# Minibinder mutations against a Paenibacillus OmpR/PhoB-type domain

One arginine, carried on a loop, is the only positively charged side chain at a site otherwise rich in isoleucine and valine. The site belongs to an OmpR/PhoB-type domain-containing protein from Paenibacillus, the target of a 77-residue helical minibinder. All structures and binding outcomes described here are computed predictions, not measurements.

Target sequence: MNEHKIYLRENCFIDFKKSIFMKKDLPCALTQNEIRLLELLTANSGQIVTYTALLAIFYDEIESRNLHVHMSRLRKKIEEVPRKPINLLSVRGIGYILVVQDPEIQRCAK

Starting binder: SNRLVQEMFASIVTSLGSELEKMSEEELEDLAEVVVFAERRRIERESGVSEEEFDREKLRYERELAAMLREYKAKNQ

The predicted pose of the binder on its target:
Amino acid sequence: MNEHKIYLRENCFIDFKKSIFMKKDLPCALTQNEIRLLELLTANSGQIVTYTALLAIFYDEIESRNLHVHMSRLRKKIEEVPRKPINLLSVRGIGYILVVQDPEIQRCAK
Amino acid sequence: SNRLVQEMFASIVTSLGSELEKMSEEELEDLAEVVVFAERRRIERESGVSEEEFDREKLRYERELAAMLREYKAKNQ
Repeated sequence: MNEHKIYLRENCFIDFKKSIFMKKDLPCALTQNEIRLLELLTANSGQIVTYTALLAIFYDEIESRNLHVHMSRLRKKIEEVPRKPINLLSVRGIGYILVVQDPEIQRCAK
Repeated sequence: SNRLVQEMFASIVTSLGSELEKMSEEELEDLAEVVVFAERRRIERESGVSEEEFDREKLRYERELAAMLREYKAKNQ
């Protein structure tokens, strides 16, 4: 059915069932808002998700200025160097892209 | 190569569609740079793509993608 583990890079994955990000061997809890954002971003991995699309999943619960705060917090959890992101990329004025690891490459890298 | 740029362009059009018509030329250039960067990260994990060739041609890909986006925007105004 749905993958509940999605790798962003070697040994770093989102576990949607447990609501955690595993950074190598270190689990980091994800809030419900972070999970909702990651669900949309991973479903559109490698493609731009506009601010409008991202905000729509919150049904008026989050304003656009708060979206960037949530993305900054998410980067602190998932990026090796939050100031130099490689997975959660910003397209200024437009939206965000999440780059994930190809599942086939995950198996071969082991 | 031209195939990579065409694939990136097609993906952007699929994702954004009419949103592209609202973007300034500076925003389209920034978009091209981010998309090429994202593609570079993707191919690190995919066999059959030459990372050295990509790195050598990066600026050309960015310029070509931006030009295609500007042309698309112009045709839809």

Each variant is made from, and compared with, the working design, meaning the best one so far.

## 1. Positions 16 and 45

Mutating Leu16 to Lys and Arg45 to Tyr gives a far poorer predicted binder. In the starting design, Leu16 on the first helix rests against the target's Ile48 and Ile94, while Arg45 on the third helix lies against its Ile105. The variant cannot be placed reliably on the target. A charge between two isoleucines is plausibly costly, but the mutations are not separated, and neither is kept.

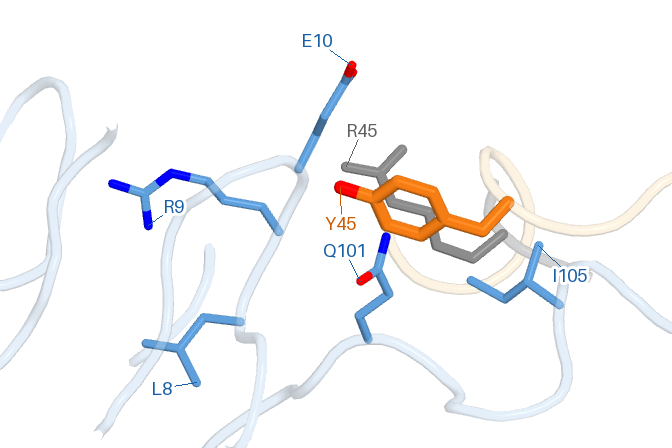
Arg45 to Tyr near target Glu10, Gln101 and Ile105, with the old side chain in gray, the new one in orange and target residues in blue. Only one of the repeated predictions is pictured each time, with dashes for its possible hydrogen bonds; the text goes by what most predictions agree on, which may be fewer bonds.

## 2. Positions 11, 23 and 45

With Ser11 to Pro, Met23 to Thr and Arg45 to Lys, the design ranks worse. Originally, Ser11 grazes target Gly46 and Gln47, the loop residue Met23 leans on target Ile94, and Arg45 meets target Ile105. No dependable binding arrangement emerges afterward. Proline may disturb the first helix, and threonine offers less nonpolar reach than methionine. The starting design stays.

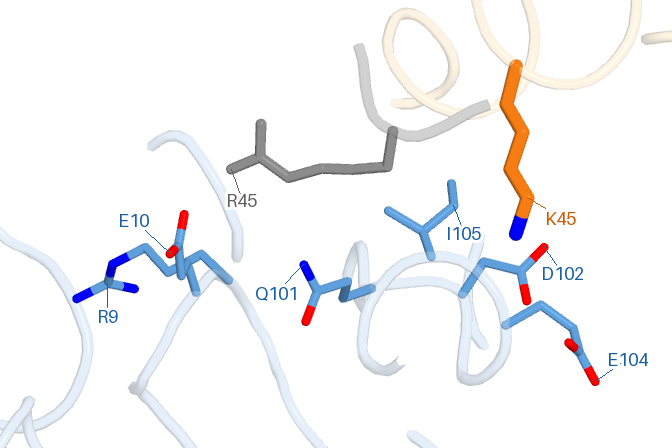
Arg45 to Lys, overlaid on the earlier design's pose, near target Asp102, Glu104 and Ile105.

## 3. Position 16

Leu16 to Phe alone lowers predicted affinity sharply. Leucine's contacts with target Ile48 and Ile94 give way to an uncertain placement of the whole binder. Since phenylalanine is also hydrophobic, the likely problem is fitting a larger, rigid ring beside these isoleucines. Leucine is retained.

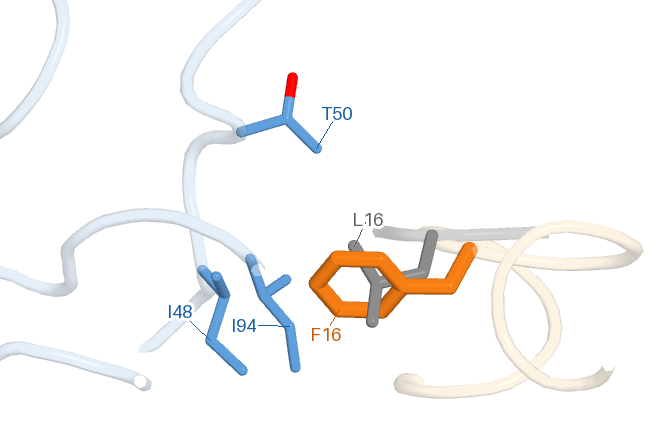
Leu16 to Phe beside target Ile48, Thr50 and Ile94.

## 4. Positions 16 and 45

When Leu16 to Asp is paired with Arg45 to Glu, the modelled interaction gets much weaker. The former contacts, with target Ile48 and Ile94 and with Ile105 respectively, cannot be followed in the poorly defined complex. Aspartate brings charge to a nonpolar patch, and glutamate could be repelled by the target's Asp102 and Glu104. Both mutations are discarded.

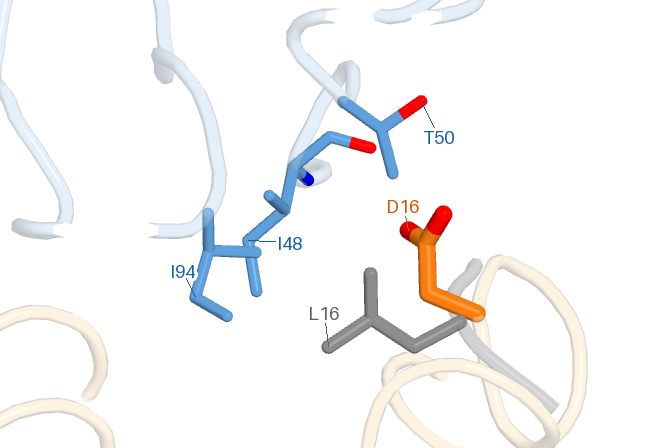
Leu16 to Asp, overlaid on the earlier design's pose, with target Ile48, Thr50 and Ile94.

## 5. Position 39

Changing Glu39 to Gln makes the design rank far better. The glutamate, on the third helix, has no persistent target contact, whereas glutamine hydrogen-bonds to the backbone of target Gly46. An amide can donate a hydrogen bond to a backbone carbonyl, which a charged carboxylate cannot, and this may explain the gain.

The binder also shifts: its Ala38 settles on target Ile97, its Arg45 forms a salt bridge with target Asp102, and its Arg41 leaves target Ile86. This variant becomes the working design.

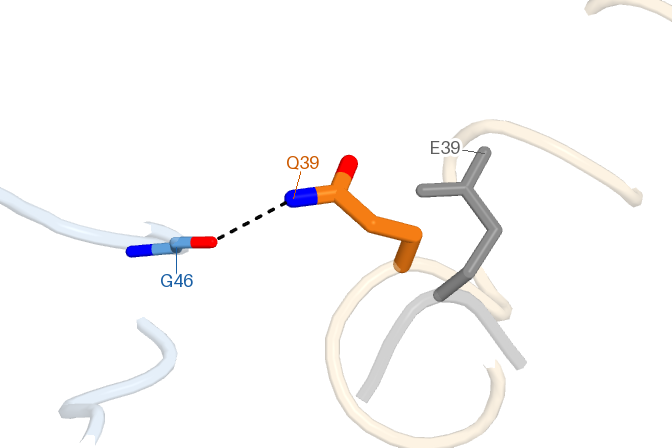
Glu39 to Gln next to target Gly46.

## 6. Positions 30 and 37

Asp30 to Tyr together with Phe37 to Met causes a large decrease in predicted affinity. In the working design, Asp30 forms a salt bridge with the target's distinctive arginine, Arg92, and Phe37 covers its Ile86 and Leu89. The variant has no trustworthy pose. Losing either the charge pair or the broad aromatic surface could be responsible, and both original residues stay.

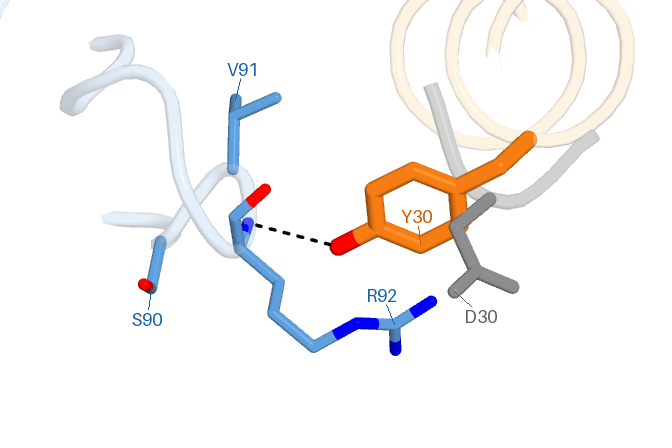
Asp30 to Tyr near target Ser90, Val91 and Arg92.

## 7. Positions 11, 26 and 39

The combination of Ser11 to Thr, Glu26 to Asp and Gln39 to Glu ranks far worse. Threonine makes fuller contact with target Gln47 than serine does, and position 26 has no lasting contact in either form. Restoring Glu39 removes the hydrogen bond to target Gly46.

Elsewhere, Ala38 leaves target Ile97 and Arg45 switches from target Asp102 to Glu10. The binder's Arg42 pairs with Asp102 instead, but its Glu46 also brings a like charge close to it. Given variant 5, the reversal at position 39 is the likeliest cause. Gln39 is retained.

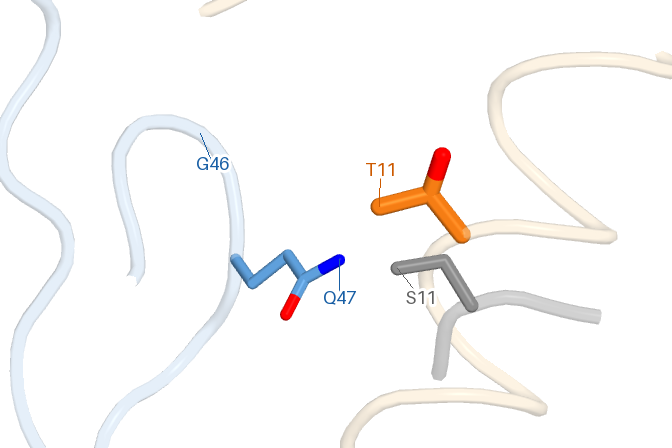
Ser11 to Thr beside target Gly46 and Gln47.

## 8. Position 34

Val34 to Pro yields a better predicted binder. Valine touches target Leu89 and Val91, while proline keeps only Val91. The binder's Val35 gains contact with target Ile48, and its Leu31 loses Ile48 and Val91. Proline usually strains a helix and might here adjust how the third helix lies, but the contacts do not clearly explain the improvement. Pro34 is carried forward.

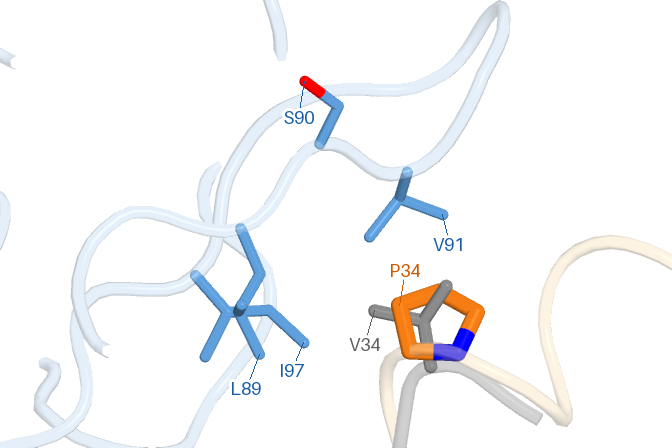
Val34 to Pro among target Leu89, Ser90, Val91 and Ile97.

## 9. Position 37

After Phe37 to Ile, the modelled interaction gets weaker. Phenylalanine spans target Ile86 and Leu89, but isoleucine reaches only Leu89. The shorter, branched side chain appears to cover too little of this hydrophobic surface, so Phe37 remains.

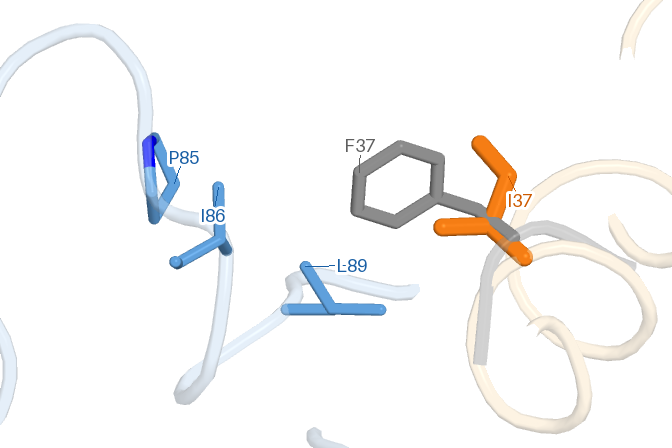
Phe37 to Ile facing target Pro85, Ile86 and Leu89.

## 10. Positions 15, 31 and 34

Introducing Ser15 to Ile, Leu31 to Met and Pro34 to Phe makes the design rank much worse. Ser15 both touches target Ile48 and hydrogen-bonds to its backbone, Leu31 sits on target Ile94, and Pro34 on target Val91. With the mutations, the binder's position is unresolved. Isoleucine lacks serine's hydroxyl, and added bulk at 15 and 34 may crowd the interface. None is adopted.

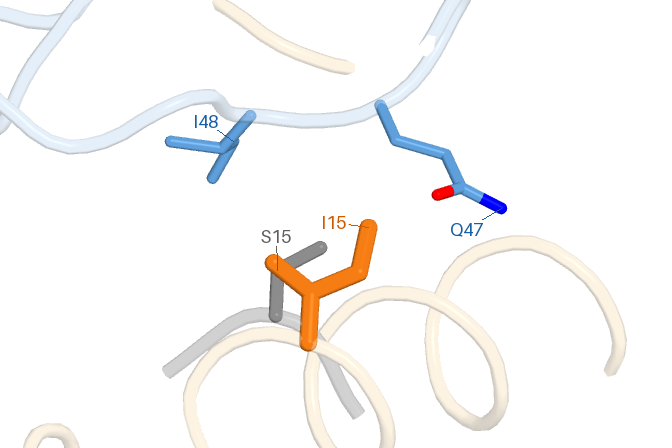
Ser15 to Ile, overlaid on the earlier design's pose, beside target Gln47 and Ile48.

## 11. Positions 23, 27 and 41

Met23 to Leu, Glu27 to Arg and Arg41 to Asp together increase predicted affinity. Leu23 only brushes target Ile94, on which methionine rested. Positions 27 and 41 previously lacked stable contacts. Now Arg27 lies along target Arg92 and hydrogen-bonds to its backbone, while Asp41 touches target Asp102. The binder's Arg40 also gains a backbone hydrogen bond and side-chain packing with target Ile86.

The new hydrogen bonds may outweigh the two like-charge pairings, although no single mutation can be credited. All three enter the working design.

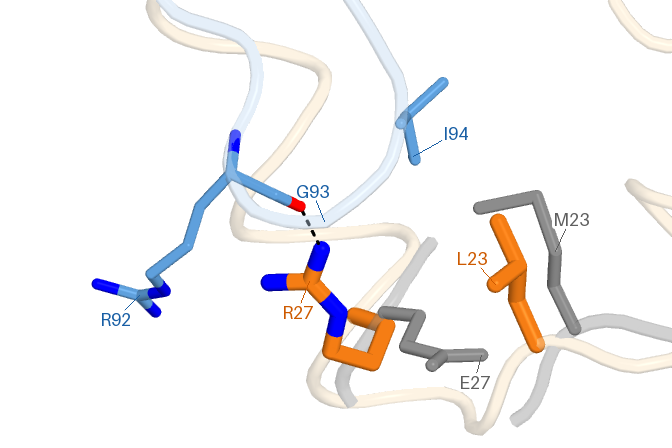
Glu27 to Arg and Met23 to Leu near target Arg92, Gly93 and Ile94.

## 12. Positions 16 and 45

Leu16 to Ile with Arg45 to Lys leaves predicted affinity essentially unchanged. Isoleucine preserves the contacts with target Ile48 and Ile94. Lysine keeps neither arginine's salt bridge with target Asp102 nor its contact with Glu104, and Ala38 loses target Ile97. These contacts therefore seem dispensable here, unless isoleucine compensates for them. The working design is not replaced.

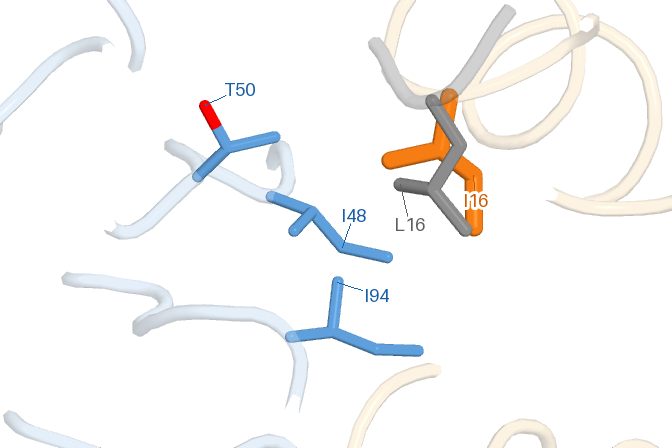
Leu16 to Ile alongside target Ile48, Thr50 and Ile94.

## 13. Positions 15, 27 and 38

A variant carrying Ser15 to His, Arg27 to Tyr and Ala38 to Phe is a much poorer predicted binder. The original residues provide hydrogen bonds to the backbones of target Ile48 and Arg92, and a close contact with Ile97, respectively. No convincing complex is obtained once they are replaced. Rings may not fit where serine and alanine sit, though the individual effects are unknown. The mutations are dropped.

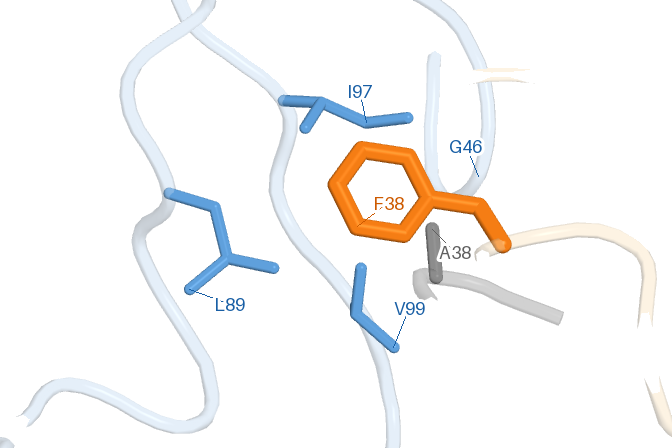
Ala38 to Phe among target Gly46, Leu89, Ile97 and Val99.

## 14. Positions 16 and 44

Mutating Leu16 to Gly and Glu44 to Ala strengthens the modelled interaction. Glycine gives up target Ile48 and scarcely meets Ile94, and position 44 has no regular contact before or after. The binder's Leu20 now reaches target Ile94, Leu31 regains Val91, and Val35 moves from Ile48 to Val91. Ser15 and Arg27 lose their hydrogen bonds to the target backbone.

Removing leucine may let neighbouring side chains settle closer, consistent with the poor result for phenylalanine at 16. Alanine, which favors helices, could also contribute. Both mutations are kept.

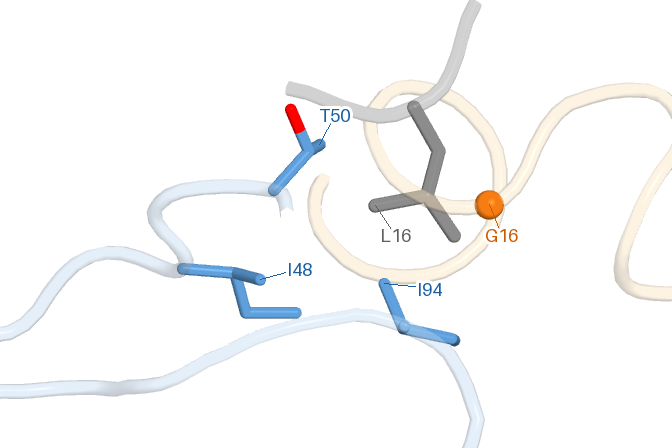
Leu16 to Gly opposite target Ile48, Thr50 and Ile94.

## 15. Position 40

Replacing Arg40 with Met decreases predicted affinity greatly. Arginine lies against target Ile86 and hydrogen-bonds to its backbone, whereas the methionine variant finds no reliable placement. Methionine has a long nonpolar chain but no side-chain hydrogen-bond donor, which suggests that arginine's polar end matters. Arg40 stays.

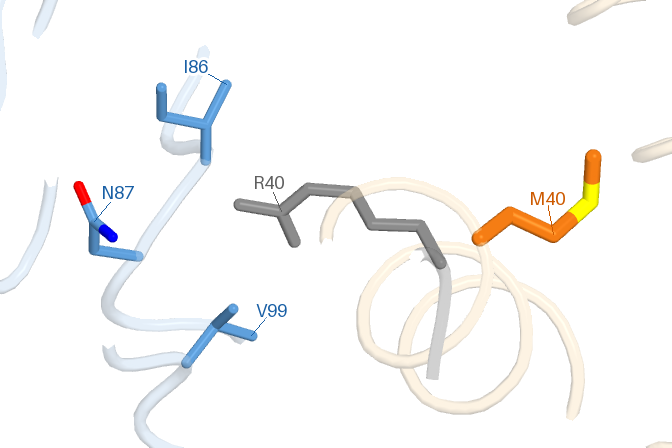
Arg40 to Met near target Ile86, Asn87 and Val99.

## 16. Positions 27, 45 and 51

With Arg27 to Ile, Arg45 to Ser and Glu51 to Gln, the design ranks far worse. Beforehand, Arg27 is close to target Arg92, Arg45 pairs with target Asp102, and Glu51 on the fourth helix has no consistent contact. The variant's binding mode is uncertain. Losing two positive charges may matter, but the contacts do not identify a cause, and the variant is set aside.

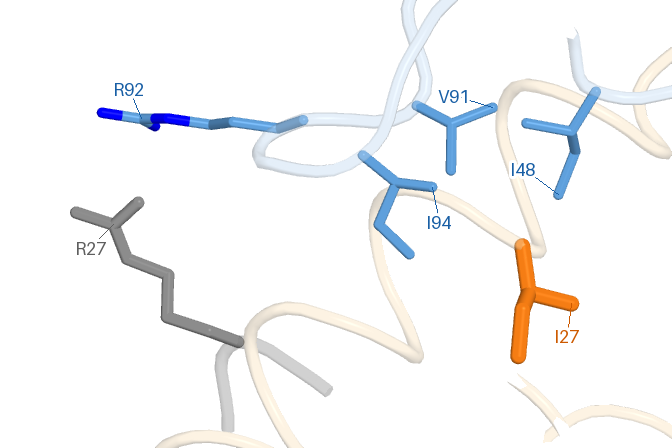
Arg27 to Ile, overlaid on the earlier design's pose, near target Val91, Arg92 and Ile94.

## The best design

Variant 14 is the best overall, ranking far better than the start with a confidently predicted interface. It carries Leu16 to Gly, Met23 to Leu, Glu27 to Arg, Val34 to Pro, Glu39 to Gln, Arg41 to Asp and Glu44 to Ala.

Final binder: SNRLVQEMFASIVTSGGSELEKLSEERLEDLAEPVVFAQRDRIARESGVSEEEFDREKLRYERELAAMLREYKAKNQ

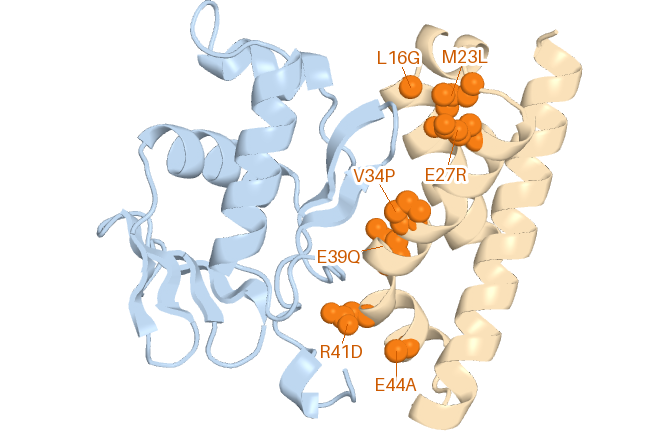
The final complex, with the target in pale blue, the binder in pale orange and side chains that differ from the start as orange spheres.

## What the predictions favor

The predictions favor nonpolar coverage of the target's hydrophobic surface, mostly from the binder's third helix. Aromatic Phe37 spans target Ile86 and Leu89, small Ala38 meets Ile97, and aliphatic Leu20, Leu31 and Val35 cover Val91 and Ile94. Ser15 rests on target Ile48, and proline is preferred to valine at binder position 34.

Single mutations most clearly support two hydrogen-bond donors to the target backbone: Gln39 to Gly46 and Arg40 to Ile86. Arg45 adds a salt bridge with target Asp102, though lysine is tolerated alongside Ile16. Arg27 near target Arg92 and Asp41 on target Ile105 complete the interface, without isolated evidence for either.

The substitutions to avoid are phenylalanine at binder position 16, isoleucine at 37, glutamate at 39 and methionine at 40. Charge at 16 and bulk at 15, 34 or 38 also look unfavorable, although these appear only in combination with other mutations.